The target was the single-stranded DNA-binding protein from Negativicutes.

Target sequence: MNQVSLVGRLAREPEVFYSQAGKAVAKYCLAVPKRINGETGADFINCVSFGKTAETIGNYVTKGQQIGVTGRMDPGKYTNKEGNTRYYPQVIVPSFTFGARPKTTSRNTPLDSEEIPF

Starting minibinder sequence: SSEEEEEEEEELFYEMQHTFANQFEMLREELAEAAGNPAAAEEVLEEFEEFLDVYNDFNRERREFEARRRRS

Predicted structure:
Amino acid sequence: MNQVSLVGRLAREPEVFYSQAGKAVAKYCLAVPKRINGETGADFINCVSFGKTAETIGNYVTKGQQIGVTGRMDPGKYTNKEGNTRYYPQVIVPSFTFGARPKTTSRNTPLDSEEIPF
Amino acid sequence: SSEEEEEEEEELFYEMQHTFANQFEMLREELAEAAGNPAAAEEVLEEFEEFLDVYNDFNRERREFEARRRRS
């Protein structure tokens, strides 16, 4: 079994690459919060998605947006042009969900409606 | 075009080649593990088909990029 589940915020804008036929690959980085003995920090996890998920990432997910991902850990071992072994660990993400982040856009509300039960 | 842009494109293709190979292997393993569970197998097959569409297009473009660089 190879399965990874993460909740984090995009550390930067996603990078999306399209083929001439319109097929997409999206590369992005999640900042996943962690605590180490009184210090707050983050793990930065490289992620990649393909196809429609990649398109949705590129179209709707921006820097700072929280998402939940489930995918597979790819150790990312490869040989570069110079013949050296390199590692690029990444999570391959076939699907994601938006995090439960309240986003309030307070525009075009000149009349204040502080309490609307419905 | 600038040499930096070609270097970035070449590095992108290198990264994608190993990512595609690993994803192919992982999906093949998941399909084998889903044997005997038709619903799970169908989900894996749908993901596999979409991945192959992406892989084939980008692999063709990588080969065209490499051929163009060699003849330029």
């Amino acid at each position: 079994m190879n399965q990874v589940s993460l909740v984090g915020r995009l550390a930067r804008e996603p990078e999306v690459f399209y083929s001439q036929a319109g097929k997409a690959v999206a590369k992005y980085c999640l900042a996943v919060p962690k605590r180490i003995n009184g210090e707050t920090g983050a793990d930065f996890i490289n992620c990649v998605s393909f196809g429609k998920t990649a398109e949705t990432i590129g179209n709707y997910v921006t820097k700072g947006q929280q998402i939940g991902v489930t995918g597979r850990m790819d150790p990312g071992k490869y040989t570069n042009k110079e013949g050296n072994t390199r590692y690029y660990p990444q999570v391959i993400v076939p699907s994601f969900t938006f995090g439960a982040r309240p986003k309030t856009t307070s525009r075009n509300t000149p009349l204040d409606s502080e309490e609307i039960p419905f | 075009s600038s040499e930096e842009e070609e270097e970035e494109e070449e590095e992108l293709f290198y990264e994608m080649q190993h990512t595609f190979a690993n994803q192919f292997e992982m999906l093949r393993e998941e399909l084998a593990e889903a044997a005997g569970n038709p619903a799970a197998a169908e989900e894996v097959l749908e993901e596999f088909e979409e991945f192959l569409d992406v892989y084939n297009d980008f692999n063709r473009e990588r080969r065209e990029f490499e051929a163009r660089r060699r003849r330029s």

All structures and binding effects described here were predicted by computation, and none was measured in a laboratory.

The binder bearing Y14H, Q23R, E47R and E50P was predicted to stick to the target far worse than the starting design, which remained the template for further swaps. In the template, binder Y14 rested against target K81 and Q23 against target F50 and I92, while E47 formed a salt bridge with target R72 and E50 hydrogen-bonded to the backbone of target K52. The variant could not be placed reliably on the target. Arginines near R72 may have been repelled, and proline may have distorted the binder's second helix, but these effects could not be separated.

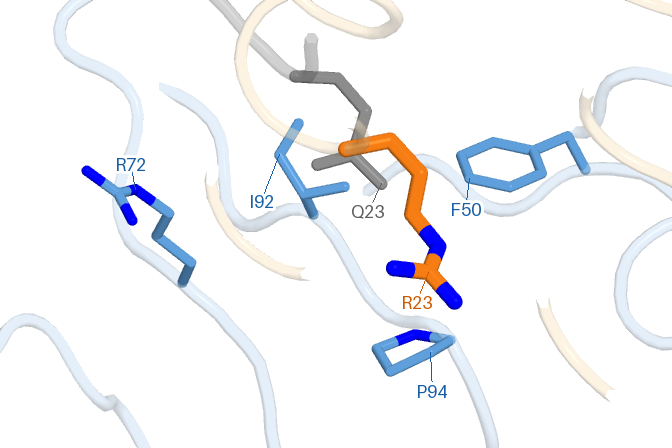
The Q23R swap beside target F50, R72, I92 and P94, with the old side chain in gray, the new one in orange and target residues in blue. Each close-up shows one of several predicted models, with close polar atoms joined by dashes; the description keeps to bonds found in a majority of the models.

In the presence of M16L, predicted binding to the target appeared enhanced. Binder M16 had packed against target V25, which the leucine only grazed, and binder V54 lost its contact with target K23. The contacts therefore did not explain the gain, although a less flexible side chain that favors helices may have helped. This variant became the template.

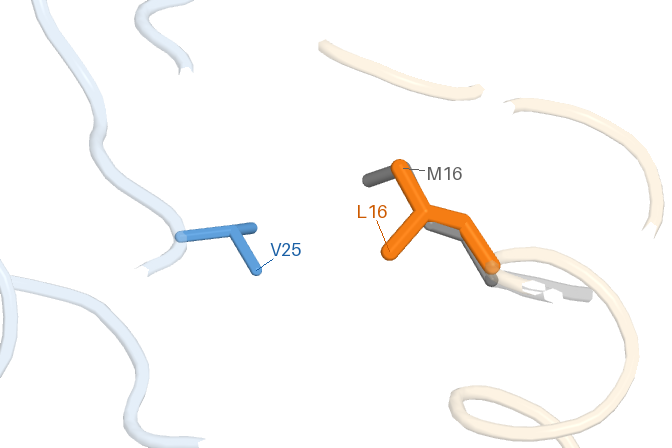
The M16L swap beside target V25.

The variant combining M26F, E33S, E47K and E61R probably bound less strongly, according to the prediction, and was set aside. Binder M26 had touched target R72, D74 and I92, whereas F26 kept only R72. E47K removed the salt bridge to R72, E33S removed a marginal contact with target M1, and E61R moved a hydrogen bond from the backbone of target Q20 to that of Y18. The binder shifted and gained hydrogen bonds to target Y78 and D74, which apparently did not compensate.

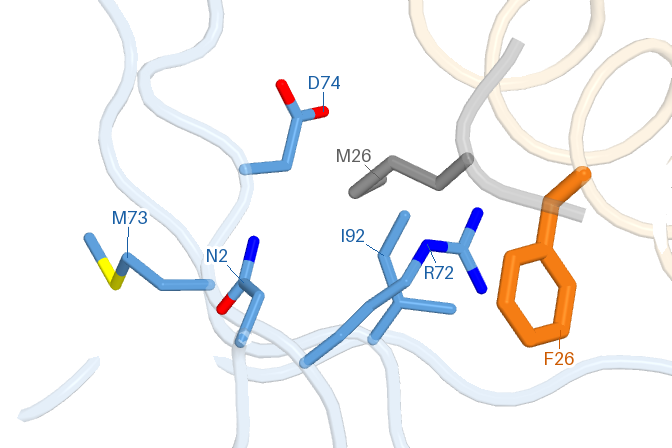
The M26F swap with target N2, R72, M73, D74 and I92.

With E11V, L16A, L27A and F51N, the binder was expected to adhere far more poorly than the template, and no dependable complex emerged. Binder F51 had packed against target F50, while the other replaced residues had little or no contact with the target. A polar asparagine would plausibly have spoiled this aromatic pairing, and trimming both leucines may also have loosened the binder's own core.

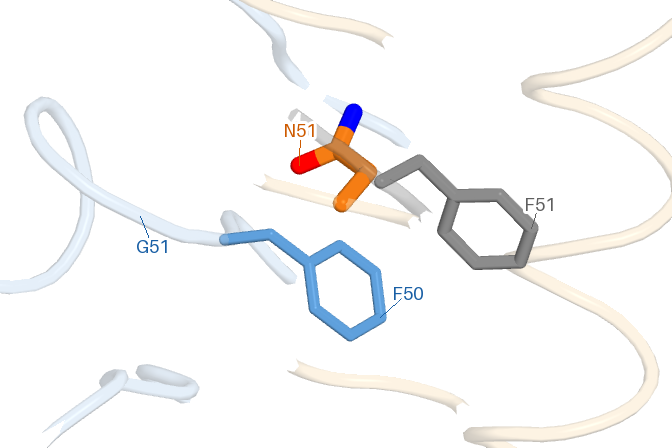
The F51N swap with target F50 and G51.

When F13Y and S72Q were introduced together, computed binding appeared stronger. Neither binder position, one in the first helix and the other at the C-terminus, made a lasting contact with the target before or after the change. The interface thus offered no explanation, and neither swap could be credited alone. Both were carried into the template.

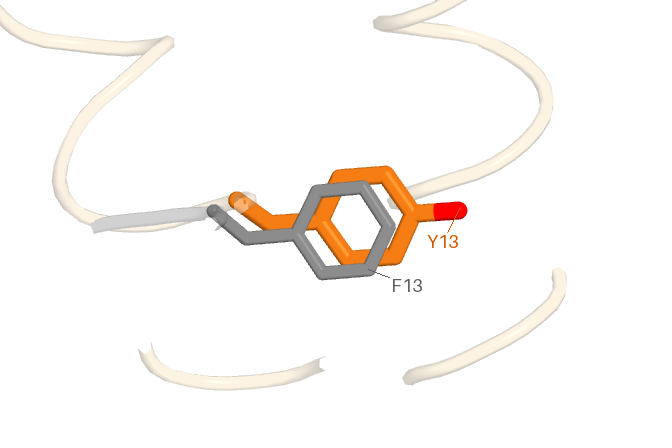
The F13Y swap, with no target residue close enough to be drawn.

The variant with T19E and E61Q was predicted to bind far less strongly, and its position on the target was uncertain. Binder T19 had lain against target F50 and hydrogen-bonded to target Q90, while binder E61 had engaged target S19 and the backbone of Q20. A longer, charged residue at position 19 may have been difficult to bury beside an aromatic ring, although a contribution from E61Q could not be excluded.

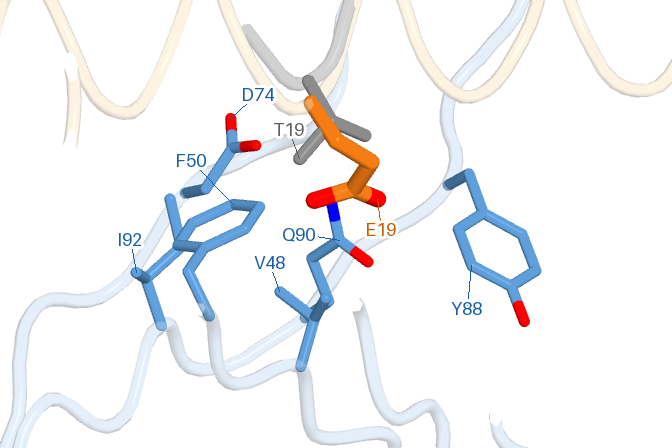
The T19E swap, with the variant laid onto the template's pose, among target V48, F50, D74, Y88, Q90 and I92.

The binder carrying L12F, Y14W, E15Y and T19S held the target less well than the template in the model. Binder F12 still met target F17, and binder S19 kept the hydrogen bond to target Q90. Y15 exchanged the salt bridge with target K27 for wider packing that included target Y88, along with a hydrogen bond to Q90. However, W14 lacked the tyrosine's contacts with target K81 and the T79 backbone, and binder E47 no longer packed against target P94. Together, the larger rings may have fitted less comfortably despite the new contacts.

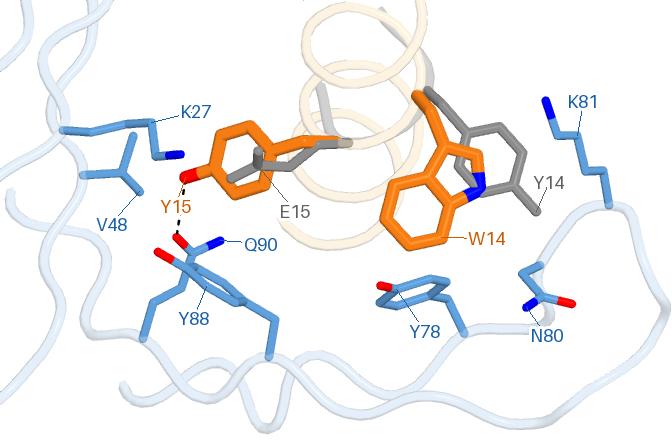
The Y14W and E15Y swaps with target K27, V48, Y78, N80, K81, Y88 and Q90.

In the presence of E15H and N22S, modelled binding appeared essentially unaffected, and the template was kept. Binder H15 gave up the salt bridge to target K27 and leaned on target Y88 instead. S22 preserved the hydrogen bond to target D74 without the asparagine's packing, and binder M26 lost touch with target I92. The K27 salt bridge therefore seemed replaceable, at least in this combination.

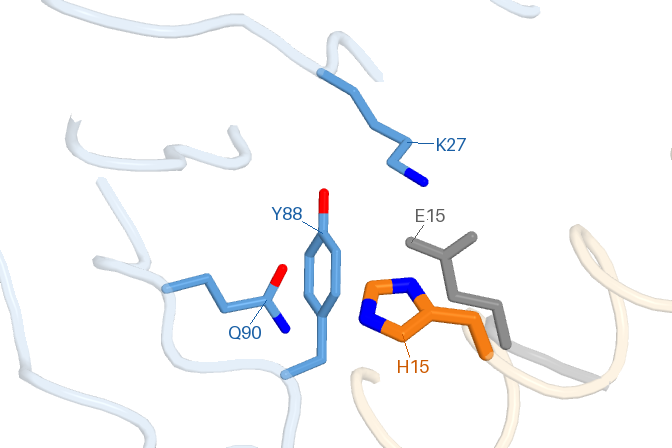
The E15H swap with target K27, Y88 and Q90.

The Q23E variant probably bound less strongly, judging from the computation. Binder E23 retained the glutamine's packing against target F50 and I92 and added a salt bridge to target R72, while binder M26 again parted from I92. Since R72 already had acidic partners in binder E30 and E47, the extra pairing may not have repaid the cost of holding a charge against a hydrophobic surface.

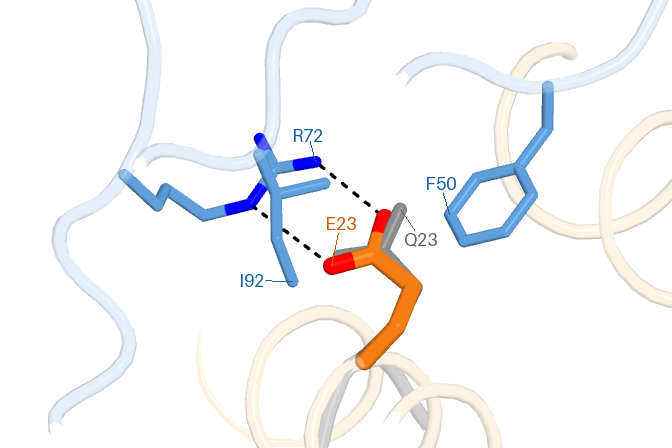
The Q23E swap with target F50, R72 and I92.

The binder bearing E15R, L27M, E43K and F58H was predicted to stick far worse than the template, with no well-defined binding arrangement. Binder F58 had filled a patch formed by target F17, Y18, S19, K23 and V25, for which the smaller, more polar histidine was probably a poor match. E15R also put a positive charge where glutamate had paired with target K27. Binder L27 and E43 had only brushed the target, making them less likely causes.

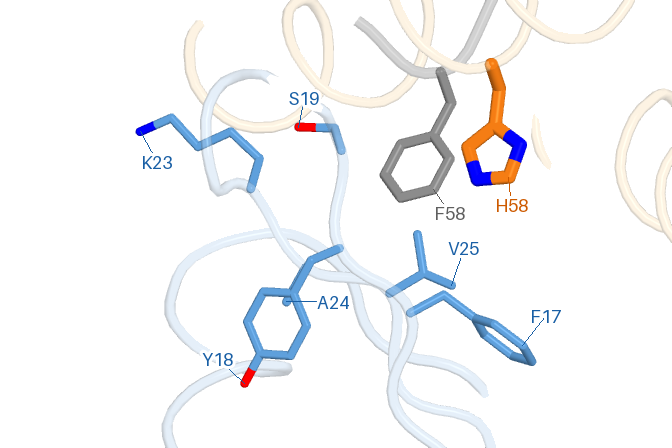
The F58H swap with target F17, Y18, S19, K23, A24 and V25.

With E47D alone, computed binding appeared greatly diminished. Binder E47 had formed a salt bridge with target R72 and packed against target P94. Aspartate, which has the same charge but is shorter by a methylene group, lost the bridge and scarcely reached P94. This suggested that the position depended on side-chain length and that negative charge alone was insufficient.

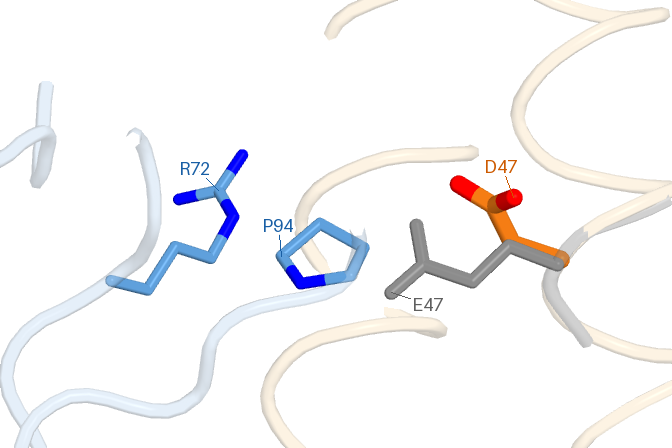
The E47D swap with target R72 and P94.

The variant containing E15Q, Q23E, E30Q and V54L was expected to bind much less strongly, and it yielded no trustworthy complex. The glutamines removed the charges that had paired binder E15 with target K27 and binder E30 with target R72, while Q23E had already been unfavorable alone. Leucine may also have crowded target F50, against which binder V54 had rested, but the share of each swap remained unresolved.

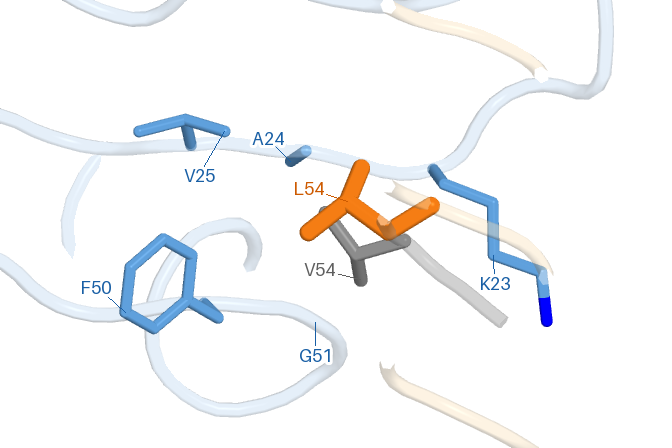
The V54L swap with target K23, A24, V25, F50 and G51.

The binder with Q23E and M26Y was modelled as gripping the target less well than the template. Binder E23 again paired with target R72 and still touched target F50, while Y26 lay against R72 without the methionine's contacts to target D74 and I92. Binder E30 and E47 both lost their salt bridges to R72. The new residues may thus have drawn the arginine away from its former partners, although the tyrosine's own effect was unclear.

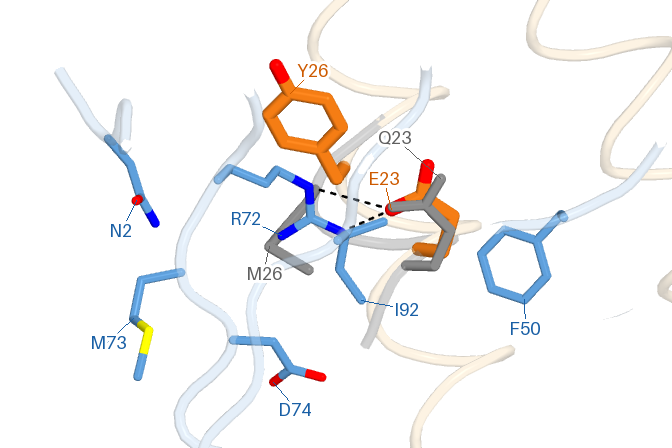
The Q23E and M26Y swaps with target N2, F50, R72, M73, D74 and I92.

In the presence of Y14W, H18D, E30R and E50R, predicted binding appeared sharply reduced, and the binder found no convincing placement. Binder Y14 and H18 had both rested on target Y78, E30 had paired with target R72, and E50 had lain against target G51 and K52. The arginines introduced positive charge beside R72 and K52, making repulsion a plausible cause, and aspartate was probably a poor partner for the Y78 ring.

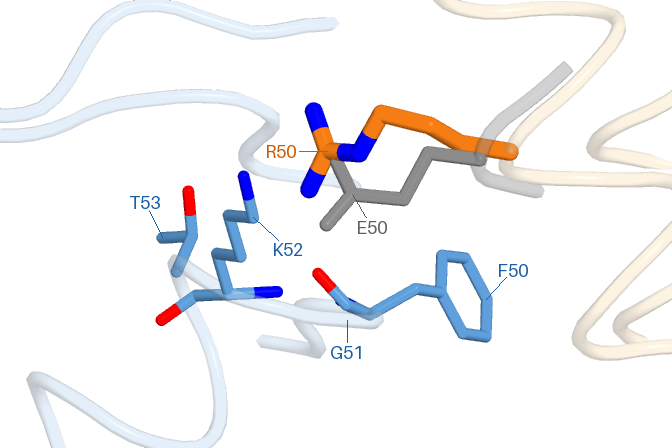
The E50R swap, with the variant laid onto the template's pose, beside target F50, G51, K52 and T53.

The F20I and E47M variant probably bound far more weakly, since the prediction left its position on the target unsettled. Binder F20 had packed against target F50, a contact that the β-branched isoleucine might not reproduce. Methionine offered length at position 47 but no charge for target R72. Alongside E47D, this was consistent with a need for both properties, although F20I could also have been responsible.

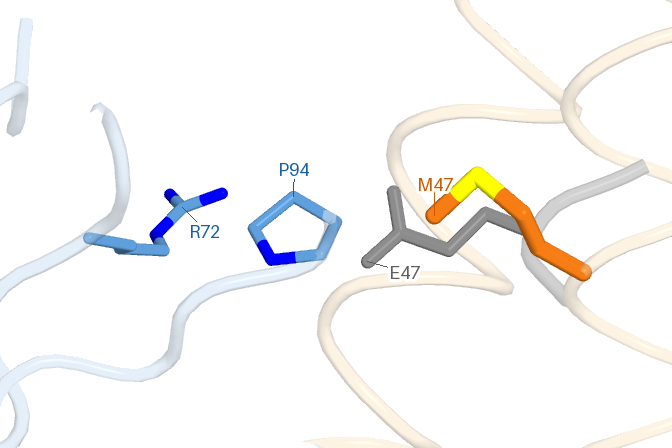
The E47M swap with target R72 and P94.

The binder bearing E15H, H18A, T19A and M26Y was predicted to stick to the target better than the template, which it replaced. In place of the glutamate's salt bridge, binder H15 hydrogen-bonded to target K27, packed against target Y78 and Y88, and made a backbone hydrogen bond with target Q90. Binder A18 met target G76 instead of Y78. A19 traded the threonine's contacts with target F50 and Q90 for packing against target I92 and a backbone hydrogen bond with target D74, while Y26 touched only target R72.

Elsewhere, binder L12 reached target K27 and N22 engaged target R72 and I92, although E30 lost its salt bridge and Y14 its bond to the target T79 backbone. The alanines may have let the first helix settle closer to the target. This would explain why E15H and M26Y had brought no gain in earlier combinations, but no swap was tested alone.

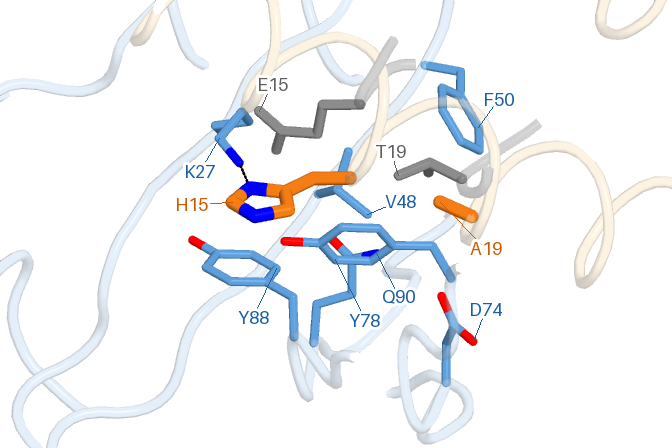
The T19A and E15H swaps with target K27, V48, F50, D74, Y78, Y88 and Q90.

With R69F, modelled binding appeared greatly weakened, and the swap was not retained. Binder R69 had sat near the like charge of target K81, whereas F69 packed against target E15, V16 and F17 in a rearranged complex. Contacts formed with target A24, V25 and V48, but binder L12 left F17, and binder Y14 and H15 lost their respective hydrogen bonds to the target K81 backbone and K27. The new ring may have competed for F17 and pulled the binder out of a more favorable position.

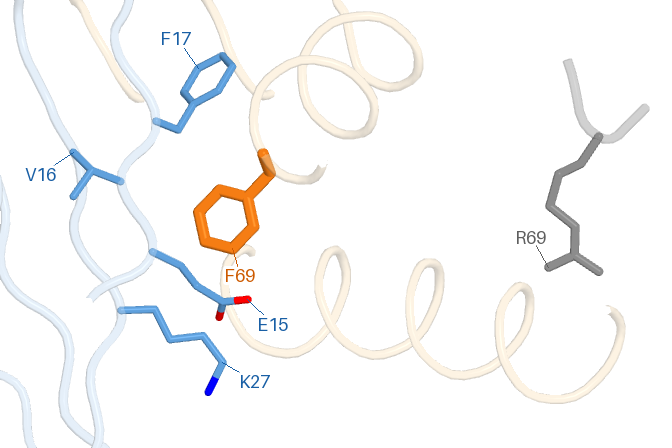
The R69F swap, with the old binder laid onto the new pose, beside target E15, V16, F17 and K27.

The best design overall carried F13Y, E15H, M16L, H18A, T19A, M26Y and S72Q. It was predicted to bind far better than the starting design, and its interface was modelled with confidence.

Final sequence: SSEEEEEEEEELYYHLQAAFANQFEYLREELAEAAGNPAAAEEVLEEFEEFLDVYNDFNRERREFEARRRRQ

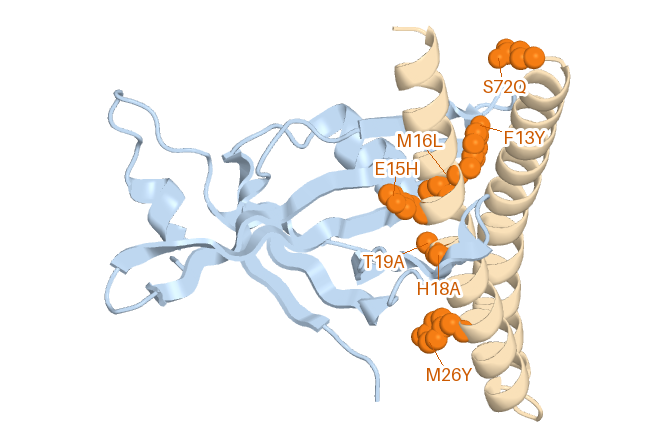
The whole final complex, with the target in pale blue, the binder in pale orange and the side chains that differ from the start as orange spheres.

Taken together, the predictions favored a binder that covered target F50 with hydrophobic side chains (F20, F51 and V54) and placed F58 in the patch around target F17 and V25, with D57 and E61 hydrogen-bonding to target S19 and Q20 nearby. On the first helix, they favored Y14 and H15 against target Y78, accompanied by small residues at positions 18 and 19 and with Y26 resting on target R72. These preferences were inferred from contacts and combined swaps. Single swaps gave firmer support to a full-length glutamate at binder position 47, even though its salt bridge was not among the final contacts, as well as to neutral glutamine at 23 and leucine at 16.

The predictions disfavored a shorter acid at position 47, a negative charge at 23 and phenylalanine at 69. Variants that brought positive charge toward target K27, K52 or R72, or that replaced the binder's interface phenylalanines, also fared poorly, always in company with other swaps. A new salt bridge or aromatic contact did not by itself improve predicted binding, and its value appeared to depend on what it displaced.